The target is an HNH domain-containing protein.

Target sequence: MSMFNEVRAVPKPTFKRRVKKQKDRGKITSKVLAEVWERDKGCCVLCKKSSKQVWTLEGHHIIFRSQGGTGEPWNVALACGPVTQSGTCHWKAHNTRAGRLAFIEYQQKTLLPFYQGGAS

Starting binder sequence: MSKEQEKLYQKILQKYYYKAQEKGGFTEEEVKEVFDEIIKEHPEFKEVLEKNKDTLLNIFINH

The two are predicted to dock like this:
């Protein structure tokens, strides 16, 4: 197989995007949230509980927004919440090393390959 | 806290969490103001807020 391998970074999909402010890049739009809900099948990506089994499902920035994480779908995963309630997966993502690393591992092993493989 | 107090507490915190998301996060000073507002309206939550101060700072700042 010798398909010419054109390795290039796919640019962000907007010709107008000049936004440099972190809070704008970190915002999870309604379009992205809808995509994430469909992709994650309406379930927390870690515990796999659906919206019928938990009080709420929230979009979680895997790389924190305060640390440069974007609102792009490869940085967003559904997590059971509320984020302020101890023991939810979203709470664990902010307040435990194991929870934070579990979401980072999910991003690296599932989300990034998913969007790279789907970039056709 | 009773079950009803726990639900109210989380509902109040969720309101402020969504406000933080809309403006791109809170500074530490803004979180302090939020705590003061919550304690003013609900003095019964003072102890639980102080006990969870560090975890709530993580959540409101690093979302």
């Amino acid at each position: 197989m010798s398909m010419f391998n054109e390795v290039r970074a796919v640019p962000k999909p907007t010709f107008k995007r000049r936004v440099k402010k972190q809070k704008d890049r970190g915002k999870i739009t309604s379009k992205v949230l809808a995509e994430v809900w469909e992709r994650d099948k309406g379930c927390c990506v870690l515990c796999k509980k659906s919206s019928k089994q938990v009080w709420t499902l929230e979009g979680h920035h895997i790389i924190f927004r305060s640390q440069g994480g974007t609102g792009e779908p490869w940085n967003v995963a559904l997590a059971c919440g509320p984020v302020t309630q101890s023991g939810t997966c979203h709470w664990k993502a902010h307040n435990t090393r194991a929870g934070r690393l579990a979401f980072i591992e999910y991003q690296q092993k599932t989300l990034l390959p998913f969007y790279q493989g789907g970039a056709s | 806290m009773s079950k009803e107090q726990e639900k109210l507490y989380q509902k109040i915190l969720q309101k402020y969490y969504y406000k933080a998301q809309e403006k791109g996060g809170f500074t530490e000073e803004e979180v302090k103001e939020v705590f003061d507002e919550i304690i003013k309206e609900h003095p019964e939550f003072k102890e639980v807020l102080e006990k969870n101060k560090d975890t709530l700072l993580n959540i409101f700042i690093n979302h």

Every structure, gain, loss and neutral result described here is a computational estimate, not a measurement.

## Variant 1: N62M

What happens when methionine replaces Asn62 in the binder's third helix?

The variant scores below the starting design, which remains the template, the best design so far. Asn62 rests against target Phe64 and hydrogen-bonds to target Ser66 and His94, whereas Met62 lies against target Arg65. The binder shifts, and its Asn58 loses a hydrogen bond to target Asn95. A short polar side chain seems to fit better here.

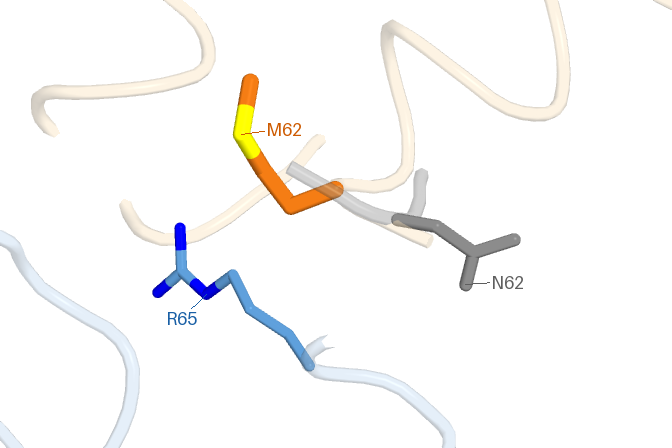
N62M, with the old binder overlaid on the new pose, the old side chain in gray, the new in orange and target Arg65 in blue. In every panel, a dashed line is a polar contact in that particular model; a bond that most other predictions lack is treated as absent in the text.

## Variant 2: Q10I and Q14Y

How do isoleucine and tyrosine fare in place of two first-helix glutamines?

The calculation disfavors the pair. Ile10 cannot keep glutamine's hydrogen bond to target Thr84, and binder Leu56 also loses touch with that residue. Tyr14 gains a hydrogen bond to target Glu58, apparently too little compensation, and neither new residue retains contact with target Trp55.

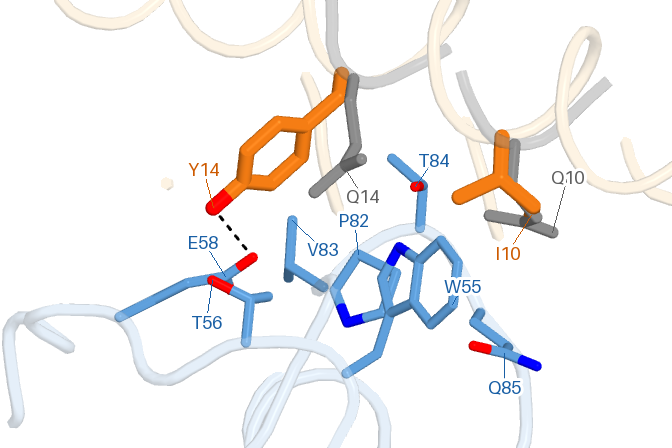
Q10I and Q14Y near target Trp55, Glu58, Pro82, Thr84 and Gln85.

## Variant 3: K32E and T55G

What follows from a charge reversal in the second helix and a glycine in the third?

This variant scores above the template and replaces it. Position 32 has no lasting target contact either way. Where Thr55 leaned on target Asn95, Gly55 forms a backbone hydrogen bond to it, and the backbone of binder His63 gains one to target Ser66. Removing the side chain may allow a closer approach, though neither substitution is tested alone.

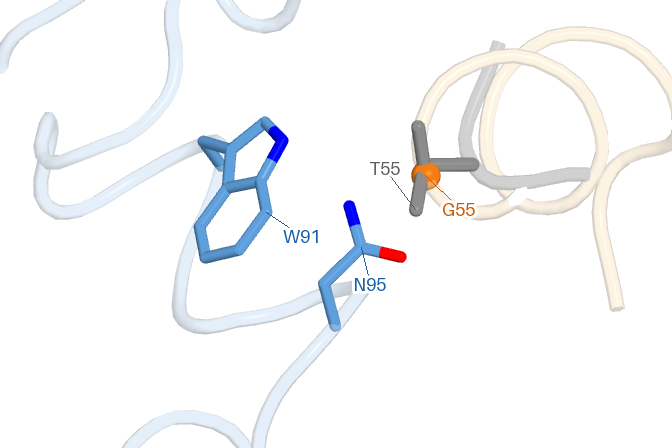
T55G beside target Trp91 and Asn95.

## Variant 4: Y18F and L56A

Does it matter if binder Tyr18 loses its hydroxyl and Leu56 shrinks to alanine?

The result scores far below the template. Tyr18, in the first helix, only grazed target Glu58, while Leu56, in the third, sat against target Thr84. Lost hydrophobic packing is a plausible cause, but the variant cannot be placed reliably on the target, so its contacts are unknown.

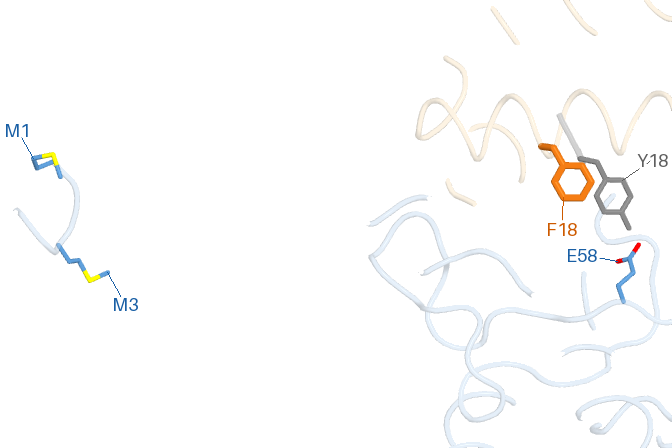
Y18F with target Met1, Met3 and Glu58.

## Variant 5: N52H and I59E

How does the third helix take to histidine at 52 and glutamate at 59?

The combination is strongly disfavored, and no dependable pose emerges. Binder Asn52 merely brushed target Ser86, but Ile59 nestled among target Val83, Thr84, Trp91 and His94. Burying a charge in that largely nonpolar patch would probably be costly.

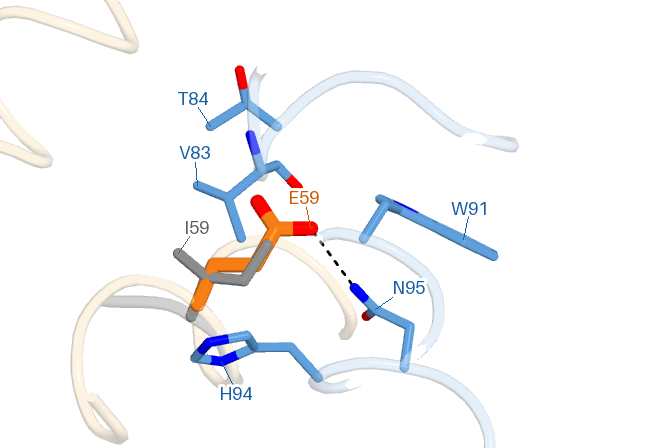
I59E among target Val83, Thr84, Trp91, His94 and Asn95.

## Variant 6: L13V, Q14I and I59A

What do these three aliphatic replacements across the first and third helices do?

They score far below the template, leaving the binder's placement uncertain. Previously, Leu13 touched target Thr84, Gln14 hydrogen-bonded to it, and Ile59 filled the neighboring patch. Valine and alanine may leave gaps, and isoleucine lacks glutamine's polar group, but these effects cannot be separated.

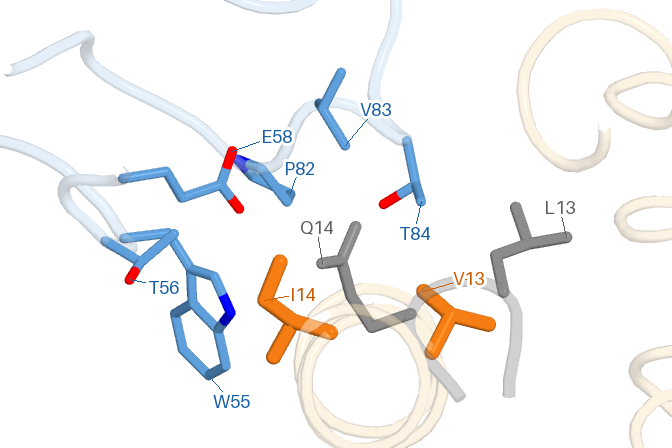
L13V and Q14I near target Trp55, Pro82, Val83 and Thr84.

## Variant 7: G55H

What if binder Gly55 alone becomes histidine?

The calculation strongly disfavors it. His55 meets target Trp91 and hydrogen-bonds to target Asn95 and the Val83 backbone. However, the binder moves: its Gln14 loses target Pro82 and Thr84, and its Asn58 loses the bond to target Asn95. The ring appears to win local contacts at the expense of the wider fit.

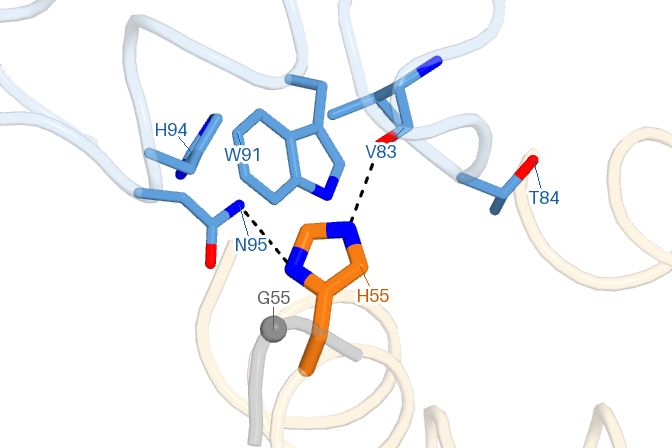
G55H with target Val83, Trp91 and Asn95.

## Variant 8: K3P, E37K and H63V

How do substitutions in the first helix, second helix and C-terminal tail add up?

The calculation favors them, and all three enter the template. Positions 3 and 37 make no persistent target contact before or after. Val63 trades histidine's backbone hydrogen bond to target Ser66 for one to target His61 and settles against target Arg65, while binder Asn62 picks up a bond to Ser66. The rearranged tail may explain the gain, although the other substitutions could contribute.

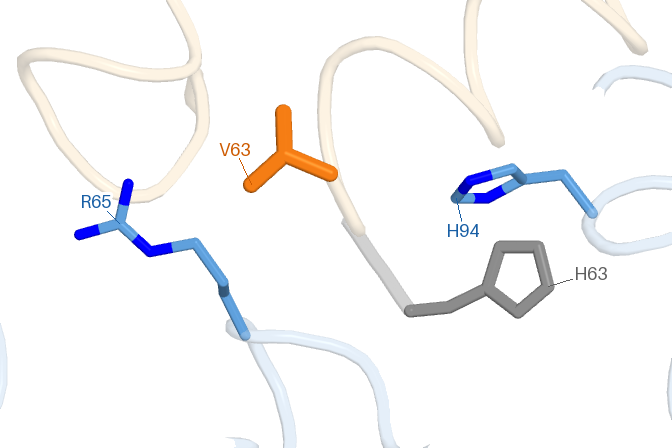
H63V near target Arg65 and His94, with the old binder overlaid on the new pose.

## Variant 9: Q14E and I61L

What comes of an acid at binder position 14 and leucine at 61?

The variant scores below the template. Position 61 only skims target Ser66 with either side chain. Glu14 still touches target Pro82, but loses the hydrogen bond to target Thr84 and puts a negative charge near target Glu58. Repulsion is a likely contributor.

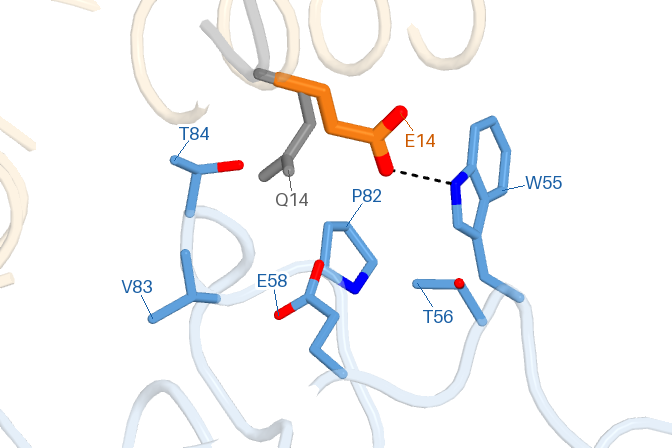
Q14E beside target Glu58, Pro82 and Thr84.

## Variant 10: K7I, L56K and I59V

How does the binder fare with isoleucine at 7, lysine at 56 and valine at 59?

It scores far below the template. Position 7 keeps its contact with target Trp55, but Lys56 lets go of target Thr84, and Val59 reaches target Val83 and His94 without Thr84 or Trp91. Binder Gln14 switches its hydrogen bond from target Thr84 to Glu58, and binder Asn62 loses one to target Ser66. Thinner packing around Thr84 may underlie the drop.

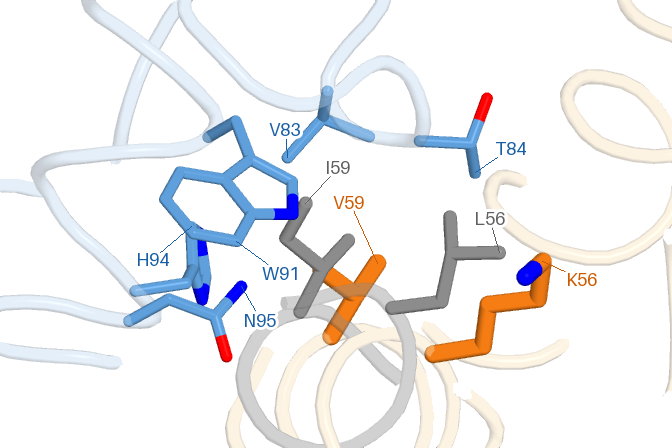
L56K and I59V with target Val83, Thr84, Trp91 and His94.

## Variant 11: L8K

Does replacing Leu8 in the first helix with lysine make a difference?

The substitution is favored by the calculation and joins the template. Neither residue holds a stable target contact, so direct contacts do not explain the result. Binder Glu6 gains a hydrogen bond to target Gln85, possibly an indirect benefit.

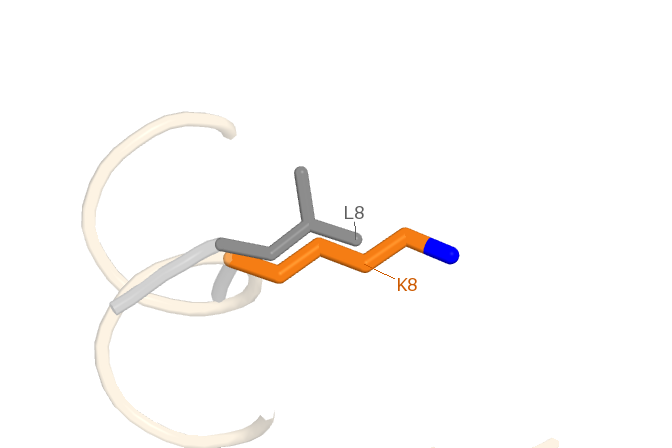
L8K, with no target residue near enough to be drawn.

## Variant 12: K23R and I59Q

What is the effect of arginine at binder position 23 with glutamine at 59?

The pair is heavily disfavored. Arg23, like the lysine it replaces, hardly reaches the target's own Lys23. Gln59 hydrogen-bonds to the backbone of target Val83 but gives up target Thr84 and Trp91. Despite some new contacts elsewhere, binder Glu6, Gln14 and Gln21 lose bonds to target Gln85, Thr84 and Arg65, respectively. An amide seems a poor substitute for nonpolar packing here.

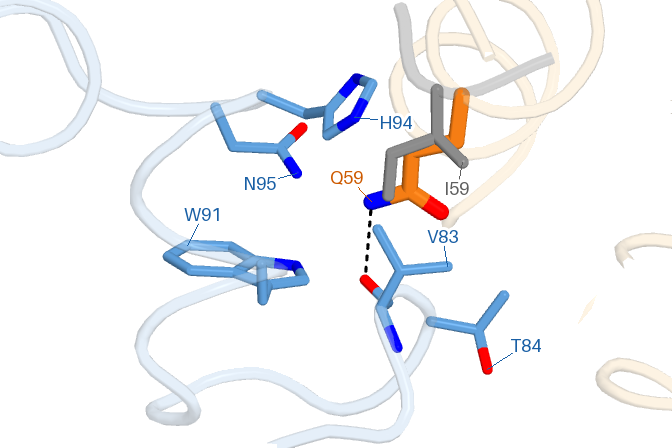
I59Q among target Val83, Thr84, Trp91 and His94.

## Variant 13: Q21R, G55I and I59Y

What happens when three interface side chains grow together?

The design scores far below the template. Arg21 bonds to the backbone of target Gly59, and Tyr59 makes extensive contacts, including hydrogen bonds to target Val83, Trp91 and Asn95. Yet Ile55 loses glycine's bond to Asn95, and binder Glu6 and Gln14 lose their partners. The added bulk may disturb the first helix's fit.

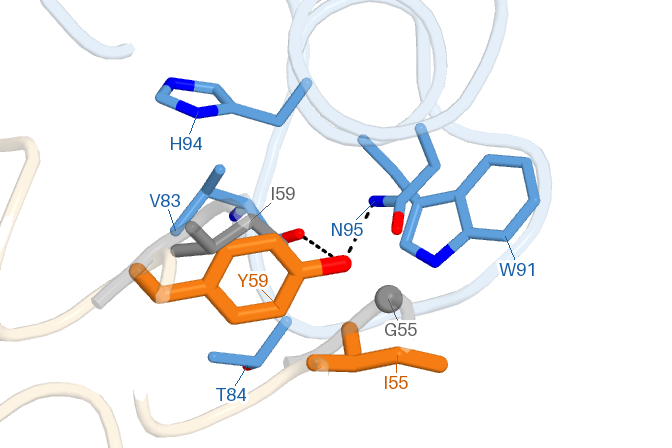
G55I and I59Y near target Val83, Trp91, His94 and Asn95.

## Variant 14: Q14L and E22I

How does making two first-helix positions hydrophobic turn out?

The calculation disfavors the change. Leu14 stays against target Pro82 but cannot hydrogen-bond to target Thr84, and Ile22 forfeits a salt bridge with target Lys27. Binder Asn62 also exchanges its backbone bonds to target Arg65 and Ser66 for one to His94. The lost polar pairings probably matter.

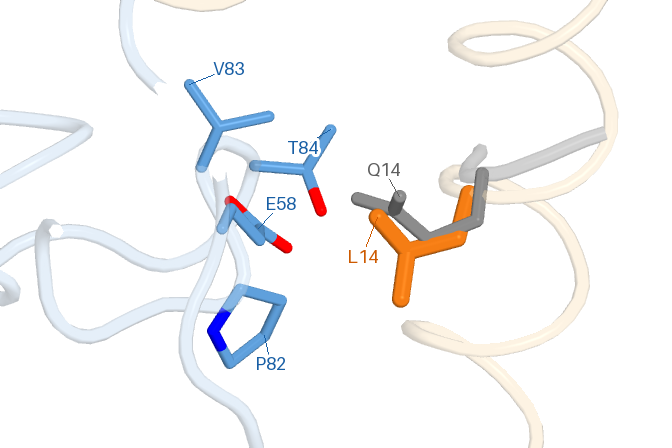
Q14L beside target Glu58, Pro82, Val83 and Thr84.

## Variant 15: N62D

What if binder Asn62 becomes aspartate?

The variant scores about level with the template, which keeps Asn62. Asp62 preserves the contact with target Phe64, the backbone pairing with target Arg65 and Ser66, and the further hydrogen bond to Ser66. Set beside methionine, this suggests that size and hydrogen bonding count for more than charge here.

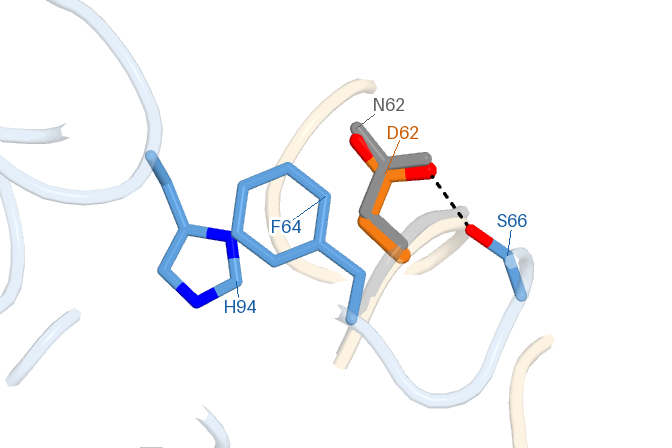
N62D with target Phe64, Ser66 and His94.

## Variant 16: E6T, Y17L and N58Y

What results from two smaller residues in the first helix and a new ring in the third?

The trio is strongly disfavored. Thr6 loses the hydrogen bond to target Gln85, and Leu17 scarcely reaches target Val83, where tyrosine had rested. Tyr58 trades a bond to target Asn95 for contact with target Phe64 and His94, and binder Glu22 loses its salt bridge. No single substitution can be blamed.

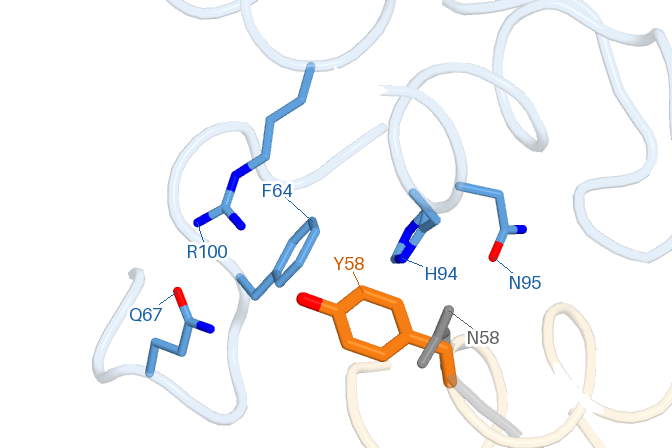
N58Y near target Phe64, His94 and Asn95.

## The resulting design

The best design is variant 11, which carries K3P, L8K, K32E, E37K, T55G and H63V. It scores far above the start, and its interface is predicted with confidence.

Final sequence: MSPEQEKKYQKILQKYYYKAQEKGGFTEEEVEEVFDKIIKEHPEFKEVLEKNKDGLLNIFINV

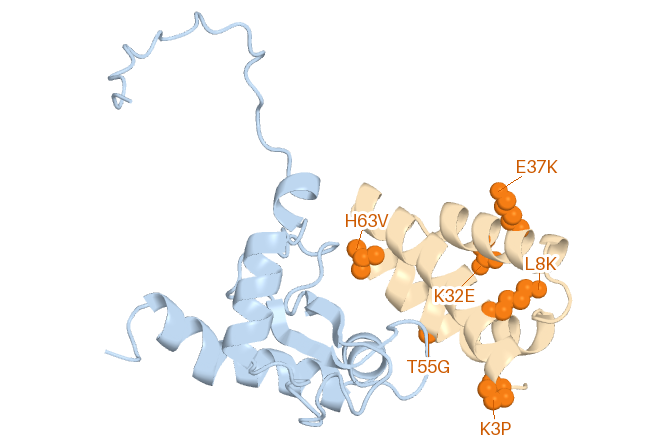
The final complex, with the target in pale blue, the binder in pale orange and side chains that differ from the start as orange spheres.

The predictions favor a hydrophobic center, with binder Ile59 against target Val83, Thr84, Trp91 and His94, supported by binder Leu13, Tyr17 and Leu56. Every variant with a smaller, larger, polar or charged residue at 59 scores far lower, though each also carries other substitutions. Nearby, the favored choices are glycine at 55, asparagine or aspartate at 62 along target Phe64 to Ser66, and possibly valine at 63.

Around this center, the predictions favor polar partners: binder Glu6 for target Gln85, Gln10 and Gln14 for target Thr84, Gln21 for target Arg65, Glu22 for target Lys27, and Asn58 for target Asn95. They argue against bulk at 55, methionine at 62, a negative charge facing target Glu58, and new local contacts that cost established ones elsewhere.